# Nanobody design review: DUF3310 domain-containing protein

The target is a DUF3310 domain-containing protein from Kyanoviridae.

Target sequence: MRKYSEDEILKEISDYVDNTYGAHYSVGTVQTLDLIESVGDAQAFCRSNILKYASRYDKKGTARKDIVKIIHYGMLLLHFYDKHDGNY

Starting nanobody, numbered sequentially along the chain: QVQLQESGGGLVQPGGSLRLSCAASGFTLSDHFTYWVRQAPGEGREWVSVILAGTATAYYADSVKGRFTIARDNVKNTLYLLMDSLKSDDTAVYYCAAFKDLFLEYPSDIHWGQGTQVTVSS

Co-folded model of the target and the binder:
Amino acid sequence: MRKYSEDEILKEISDYVDNTYGAHYSVGTVQTLDLIESVGDAQAFCRSNILKYASRYDKKGTARKDIVKIIHYGMLLLHFYDKHDGNY
Amino acid sequence: QVQLQESGGGLVQPGGSLRLSCAASGFTLSDHFTYWVRQAPGEGREWVSVILAGTATAYYADSVKGRFTIARDNVKNTLYLLMDSLKSDDTAVYYCAAFKDLFLEYPSDIHWGQGTQVTVSS
């Protein structure tokens, strides 16, 4: 059991990722991220969203949701960094 | 009430131009990913262009690159699609759509307009 509940938070984030309606077929949400990646903008896009939610989470009354989004975009940033730069 | 309302469609000859408008009310477009999507008769929806949330960065489908321009007017809270060099296979109902994040919690987090018909006919 972790002192700061990292193992419980990891389970919560896993459930969030599994249950997020992030690819809406009619709008092509997955296609948007693939398009951003295809022009080399994926890392910059993830970084910008991390900055957006980090700058606002304590100001909008949606703090917990914004923190979860920071983590999600952080996971995607690591994915694109490893994929693009090959640092495994 | 959150609404998107398209206008500006019509009948145009090949090689012609149109400007579509999508007026938003009840929310701020610049905080959202904003799309033009089209649907030809008997076909599925095809994305056309997008402006990313919080930026002016735009992307285009290969089929419209160099002919279409997406723009967002933050003062008027309106999304535009400037269509030049129109072809018969651009004939479709054009919809605007907006959402806040690529990873949505609910289907109702996507706002849709009702569509505007564009017909390119010789």
């Amino acid at each position: 059991m972790r002192k700061y509940s990292e193992d419980e938070i990891l389970k919560e984030i896993s459930d969030y990722v599994d249950n997020t309606y992030g690819a809406h077929y009619s709008v092509g949400t997955v296609q948007t991220l693939d398009l951003i990646e295809s022009v080399g903008d994926a890392q910059a896009f993830c970084r910008s969203n991390i900055l957006k939610y980090a700058s606002r989470y304590d100001k909008k009354g949606t703090a917990r949701k914004d923190i979860v989004k920071i983590i999600h975009y952080g996971m995607l940033l690591l994915h694109f960094y490893d994929k693009h730069d090959g640092n495994y | 009430q959150v609404q998107l309302q398209e206008s500006g469609g019509g009948l145009v000859q090949p090689g012609g131009s149109l400007r579509l408008s999508c007026a938003a009310s009840g929310f701020t477009l610049s905080d959202h990913f904003t799309y033009w999507v089209r649907q030809a008769p008997g076909e599925g929806r095809e994305w056309v262009s997008v402006i990313l949330a919080g930026t002016a960065t735009a992307y285009y489908a290969d089929s419209v690159k160099g002919r279409f321009t997406i723009a967002r007017d933050n003062v008027k809270n309106t999304l535009y699609l400037l269509m030049d060099s129109l072809k018969s296979d651009d004939t479709a109902v054009y919809y605007c759509a907006a959402f806040k994040d690529l990873f949505l919690e609910y289907p109702s987090d996507i706002h849709w307009g009702q569509g505007t018909q564009v017909t390119v006919s010789s």

All structures and binding outcomes here are computed predictions, untested by experiment.

## Step 1: L52S

Leu52 in the binder's CDR2 rests against target Ile36 and Phe45. With serine in its place, predicted binding is weaker, and the starting design remains the template. The variant cannot be placed reliably, but a small polar side chain probably leaves this hydrophobic patch poorly covered.

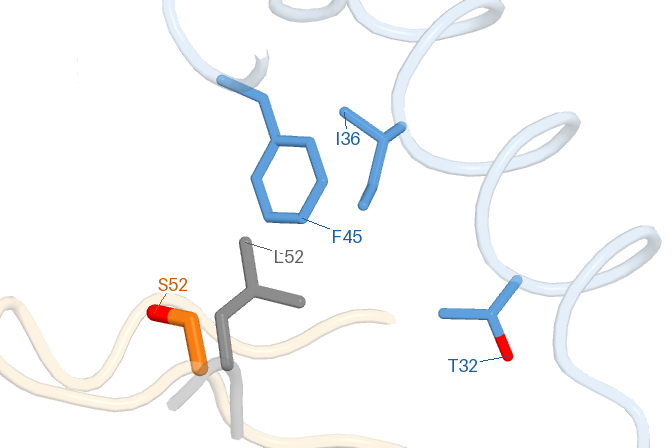
L52S beside target Thr32, Ile36 and Phe45, with the old side chain gray, the new one orange and target residues blue. In every panel, a dashed line is a polar contact in that particular model; the text follows the consensus of the predictions, so the two can differ.

## Step 2: L102D

Aspartate replaces CDR3 Leu102, which lies against target Thr32, Leu33 and Phe45. The swap is predicted to destabilize the complex. No dependable binding geometry emerges; the likely cost is burying a charge among largely nonpolar neighbours.

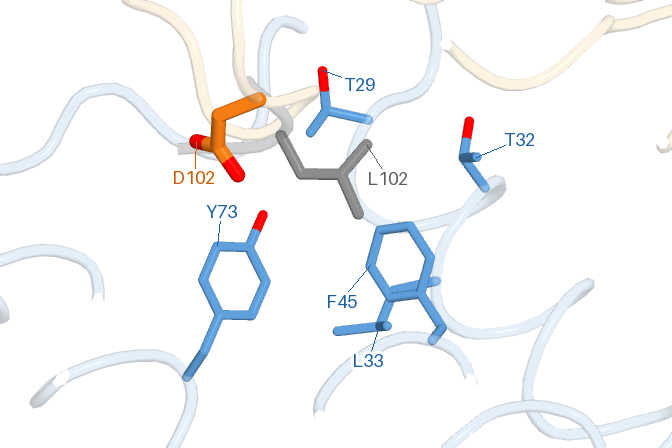
L102D overlaid on the template's pose, near target Thr32, Leu33 and Phe45.

## Step 3: Y35F and L52Y

CDR1 Tyr35, which touches target Val27 and hydrogen-bonds to Thr32, loses its hydroxyl. Binder Leu52, on target Ile36 and Phe45, grows to tyrosine. The modelled interface deteriorates, leaving the binder's placement uncertain. A lost hydrogen bond, crowding at position 52, or both could be responsible.

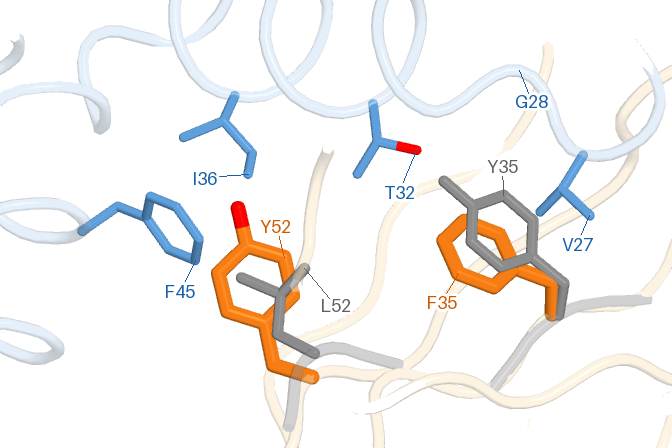
Y35F and L52Y overlaid on the template's pose, with target Val27, Thr32, Ile36 and Phe45.

## Step 4: L52D

Binder Leu52 becomes aspartate, bringing a charge to its site on target Ile36 and Phe45. Predicted binding weakens. The new contacts are unresolved, but a carboxylate probably gives up water here without gaining a partner.

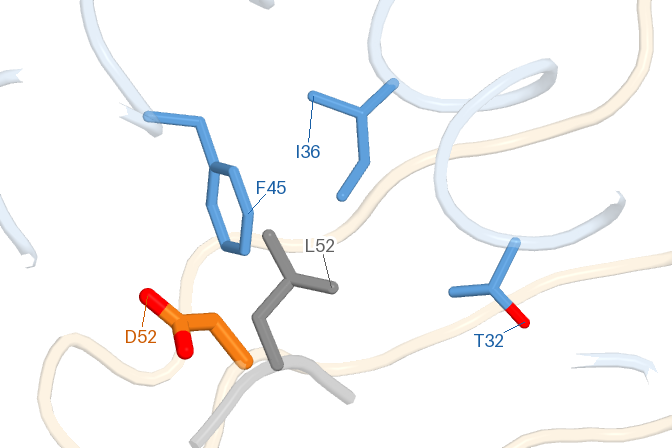
L52D with target Thr32, Ile36 and Phae45.

## Step 5: P107A

CDR3 Pro107 has no consistent contact with the target. Swapping it for alanine is predicted to destabilize the complex, and no reliable arrangement is found. Contacts do not explain this, though proline's rigid backbone may help shape the loop.

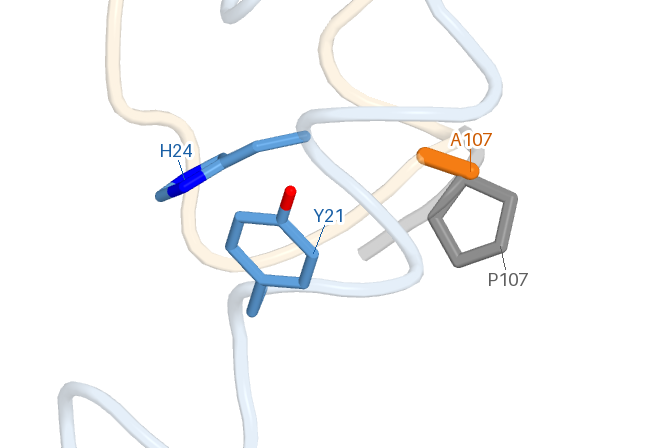
P107A with target Tyr21 and His24.

## Step 6: D31Q

Glutamine replaces CDR1 Asp31, which only grazes target Lys52. Predicted binding is essentially unchanged, and the swap is not kept. Gln31 finds no lasting partner, suggesting that this peripheral position contributes little.

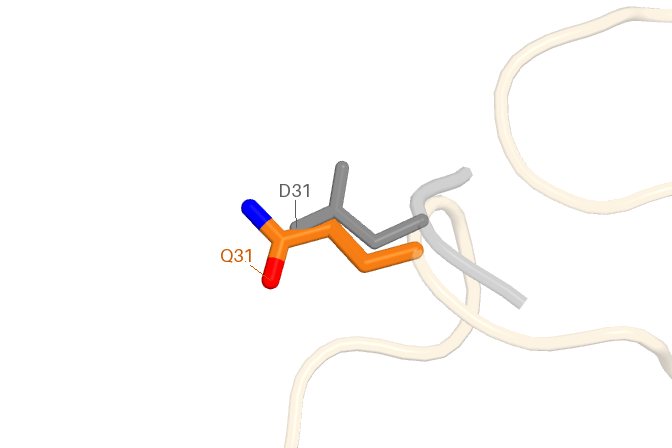
D31Q, with no target residue near enough to draw.

## Step 7: Y59D and L102F

CDR2 Tyr59 covers target Leu35, Ile36 and Val39 and hydrogen-bonds to Asp41, while binder Leu102 meets target Thr32, Leu33 and Phe45. With aspartate and phenylalanine in their respective places, the modelled interface holds about level, and the template stays.

The binder shifts. Its Asp59 retains only target Leu35, while Phe102 keeps leucine's partners and adds target Thr29. Other contacts rearrange, and binder Lys100 no longer sits close to the like-charged target Arg56. Gains may offset losses, so neither swap can be called neutral alone.

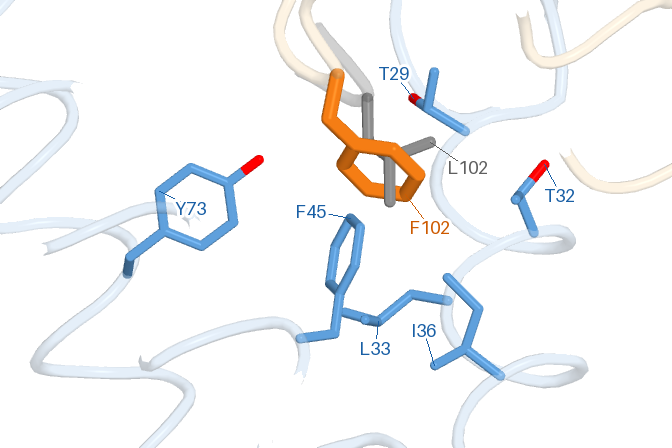
L102F among target Thr29, Thr32, Leu33 and Phe45.

## Step 8: K100E

CDR3 Lys100 holds a positive charge close to target Arg56, and glutamate reverses that charge. Predicted binding is much stronger, and this variant becomes the template.

Glu100 forms a salt bridge with target Arg56 and a backbone hydrogen bond with target Lys52. The large gain from this single swap probably reflects a double benefit: a repulsion disappears and an attraction takes its place.

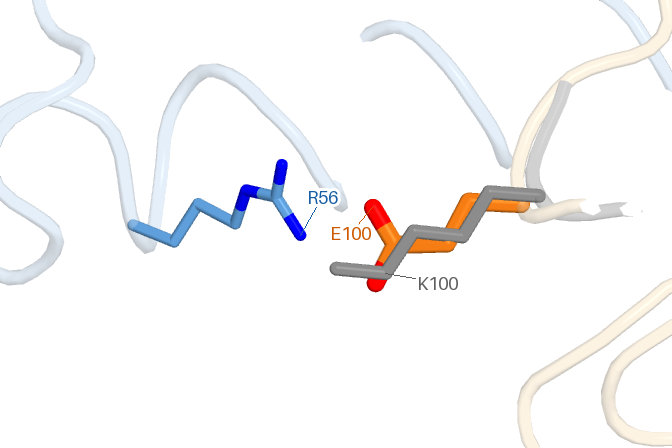
K100E beside target Arg56.

## Step 9: L104V

CDR3 Leu104, in loose contact with target Asn19, Thr20, Ala23, Tyr25, Val27 and Thr29, shortens to valine. The modelled interface improves, and the swap is carried forward.

Val104 only brushes target Asn19, Thr20 and Ala23. Next door, binder Glu105 trades its salt bridge to target Lys65 for close contact and a hydrogen bond with target Asn19. The smaller side chain may help indirectly, by letting the loop settle.

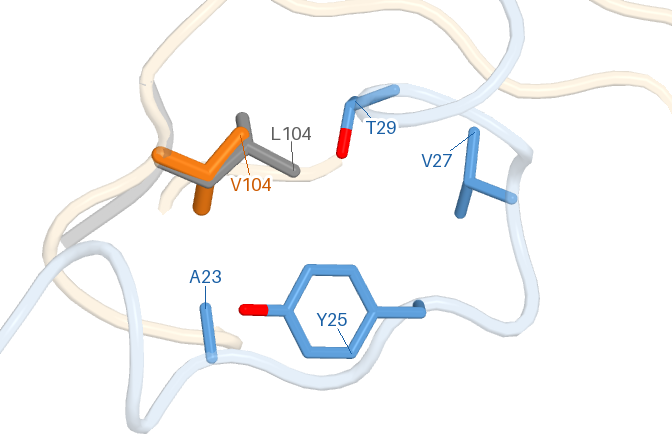
L104V with target Ala23, Tyr25, Val27 and Thr29.

## Step 10: F33Y

CDR1 Phe33 leans on target Phe45. Adding a hydroxyl leaves predicted binding about the same, so the template keeps phenylalanine. Tyr33 makes the same contact, suggesting that the shared ring does the work.

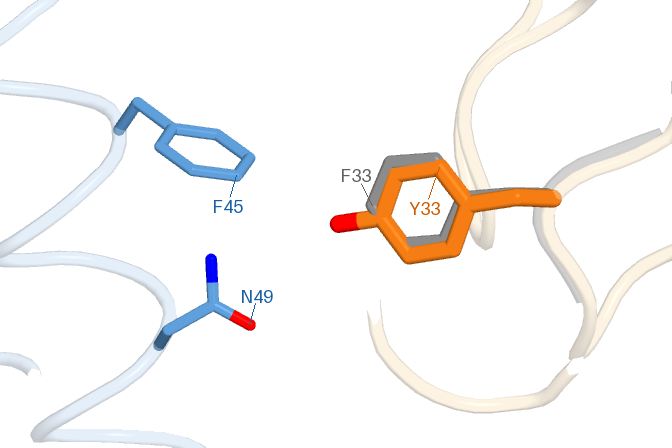
F33Y beside target Phe45 and Asn49.

## Step 11: F99W and Y106T

In CDR3, Phe99 lies against target Val27 and Thr29, and Tyr106 skims target Asn19. Changing them to tryptophan and threonine is predicted to destabilize the complex.

Neither new residue holds a steady target contact. Some contacts form elsewhere, but binder Tyr35 loses its hydrogen bond to target Thr32, and binder Val37 leaves target Val27. Tryptophan may be too bulky, although losing the ring at 106 could also matter.

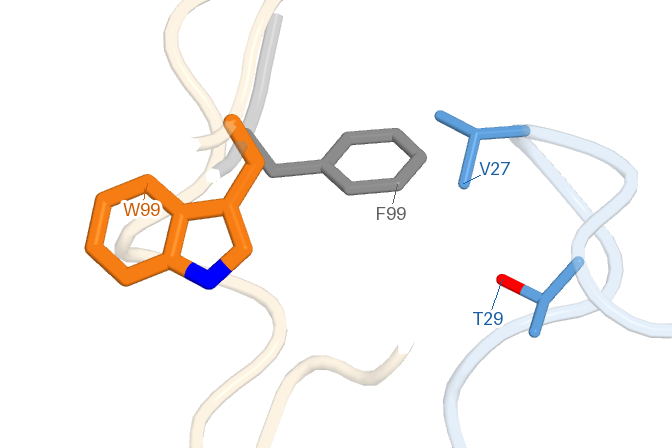
F99W with target Val27 and Thr29.

## Step 12: Y106R

Binder Tyr106, lightly touching target Asn19, becomes arginine. The modelled interface deteriorates. Arg106 sits near target Lys65, and binder Glu105 loses its hold on target Asn19. Repulsion between the positive charges plausibly disturbs this stretch of CDR3.

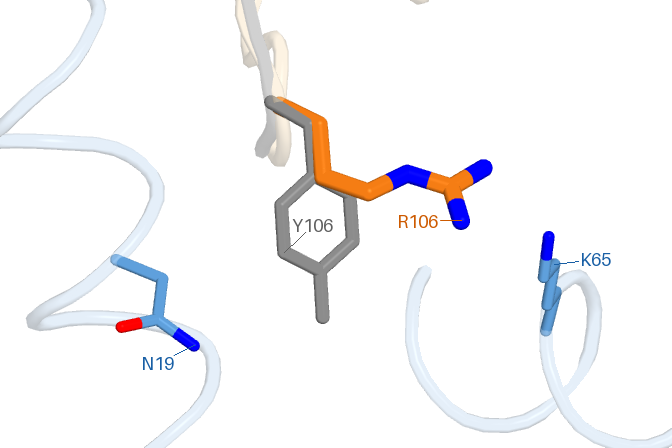
Y106R with target Asn19 and Lys65.

## Step 13: V50A and E100M

Alanine replaces CDR2 Val50, which just reaches target Thr32, and methionine replaces binder Glu100, the partner of target Arg56. Predicted binding is far weaker, with no trustworthy placement of the binder. Methionine cannot form the salt bridge, a likely cause given step 8, but the share due to V50A is unknown.

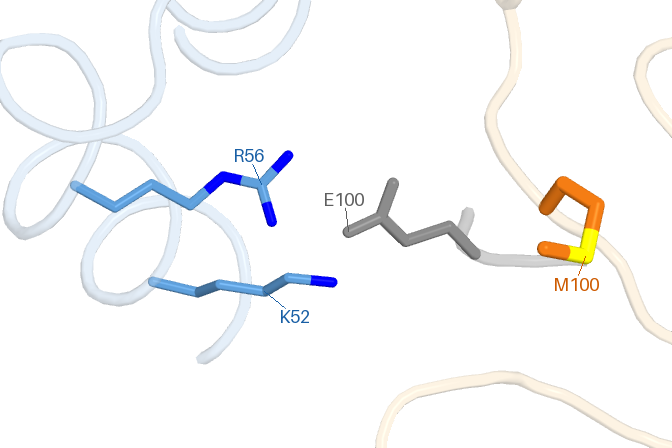
E100M overlaid on the template's pose, with target Lys52 and Arg56.

## Step 14: D101G

CDR3 Asp101 hydrogen-bonds to target Tyr53 and Tyr73 and sits against Lys69. Removing its side chain is predicted to destabilize the complex severely.

Gly101 keeps only a faint contact with target Tyr53, and binder Tyr35 and Val37 lose contacts too. The carboxylate probably anchors the loop between the target tyrosines, and glycine's flexibility may add to the cost.

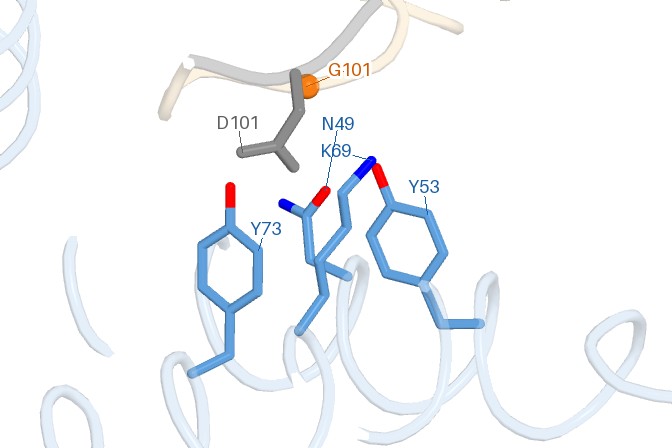
D101G with target Tyr53, Lys69 and Tyr73.

## Step 15: V104Y and E105T

Binder Val104 grazes target Asn19, Thr20 and Ala23, while binder Glu105 touches target Tyr16 and hydrogen-bonds to Asn19. With tyrosine and threonine substituted, the modelled interface deteriorates sharply.

Tyr104 meets target Ala23 and His24 and makes a backbone hydrogen bond with Tyr16. Thr105 keeps target Tyr16 but loses Asn19. Binder Asp109 gains a salt bridge to target Lys65, yet binder Phe99 and Phe103 part from target Thr29 and Thr20, respectively. Loop displacement by the large ring, or the lost Asn19 bond, may outweigh the new contacts.

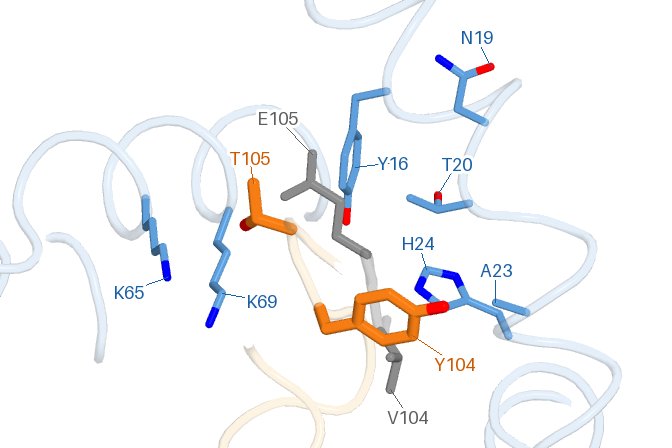
V104Y and E105T with target Tyr16, Asn19, Ala23 and His24.

## Step 16: F99Q and V104S

Binder Phe99, against target Val27 and Thr29, becomes glutamine, and binder Val104, near target Asn19, Thr20 and Ala23, becomes serine. The pair is predicted to stabilize the complex, and both swaps enter the template.

Gln99 hydrogen-bonds to target Thr29, while Ser104 remains loosely engaged. Thr29 also gains a backbone hydrogen bond with binder Leu102 and contact with binder Phe103. Target Thr32 meets binder Val50 more closely but loses its bond to binder Tyr35. A better polar fit around Thr29 may explain the gain, though neither swap is tested alone.

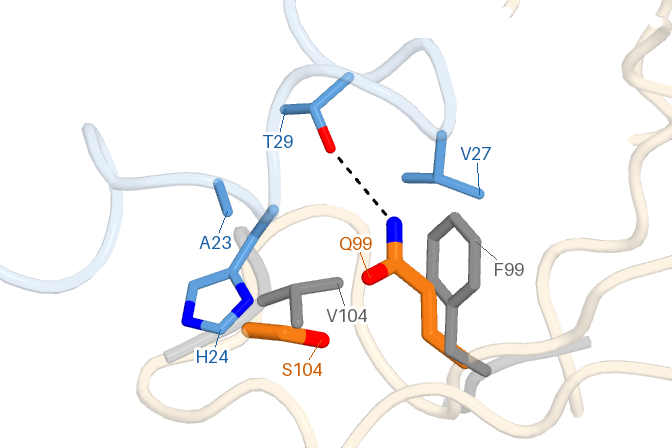
F99Q and V104S with target Ala23, His24, Val27 and Thr29.

## Step 17: Y106K

Lysine replaces binder Tyr106, still in marginal contact with target Asn19. Predicted binding is weaker, so the template stands.

Lys106 brushes target Tyr25, which binder Pro107 and Ile110 now contact. Meanwhile, binder Gln99 loses its bond to target Thr29, and binder Tyr35 and Val37 leave target Gly28 and Val27. The loop appears to rearrange at the expense of more useful interactions.

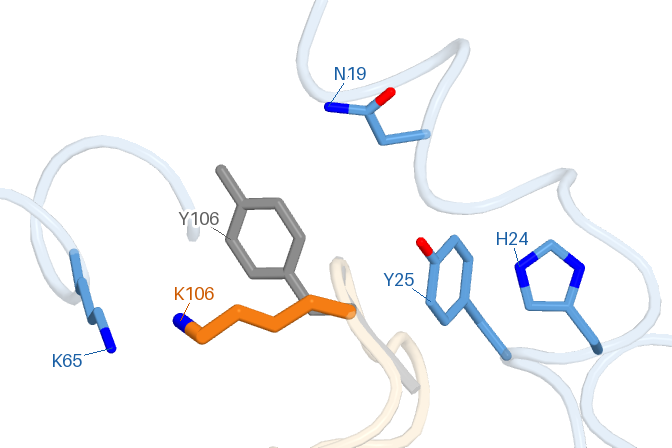
Y106K with target Asn19, His24, Tyr25 and Lys65.

## The final design and what the target favors

The best design in the series is that of step 16. It differs from the start by F99Q, K100E and L104S, and its predicted binding is much stronger, with a confidently modelled interface.

Final sequence: QVQLQESGGGLVQPGGSLRLSCAASGFTLSDHFTYWVRQAPGEGREWVSVILAGTATAYYADSVKGRFTIARDNVKNTLYLLMDSLKSDDTAVYYCAAQEDLFSEYPSDIHWGQGTQVTVSS

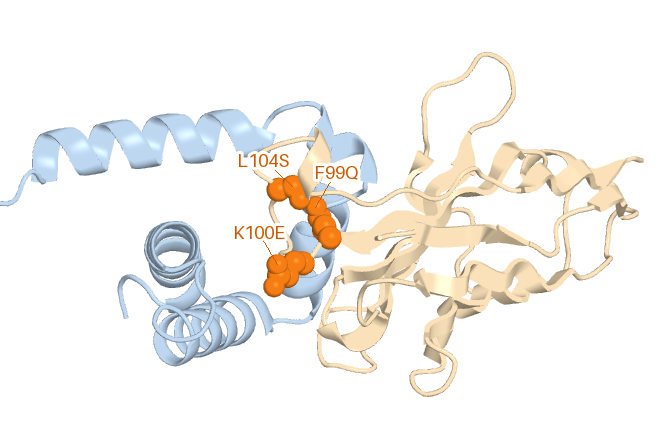
The final complex, with the target pale blue, the binder pale orange and side chains that differ from the start as orange spheres.

The predictions favor an acidic pair in CDR3: Glu100 facing target Arg56, and Asp101 bonded to target Tyr53 and Tyr73. Hydrophobic residues follow, with Leu102 against target Leu33 and Phe45, and Phe103, never varied, against target His72, Tyr73 and Leu76. Binder Gln99, bonded to target Thr29, is favored together with a small residue at 104, while Glu105 reaches target Asn19.

Outside CDR3, leucine is the preferred residue among those tried at binder position 52, beside target Ile36, and either phenylalanine or tyrosine serves at 33. Binder Tyr35, Val37, Trp47, Tyr59 and Trp112 cover the target surface around Val27, Leu35 and Ile36, though their individual contributions are untested.

The predictions argue against positive charge at binder positions 100 and 106, aspartate at 52 or 102, serine at 52, glycine at 101 and alanine in place of Pro107. Tryptophan at 99 and tyrosine at 104 also warrant caution, although each appears only alongside another swap.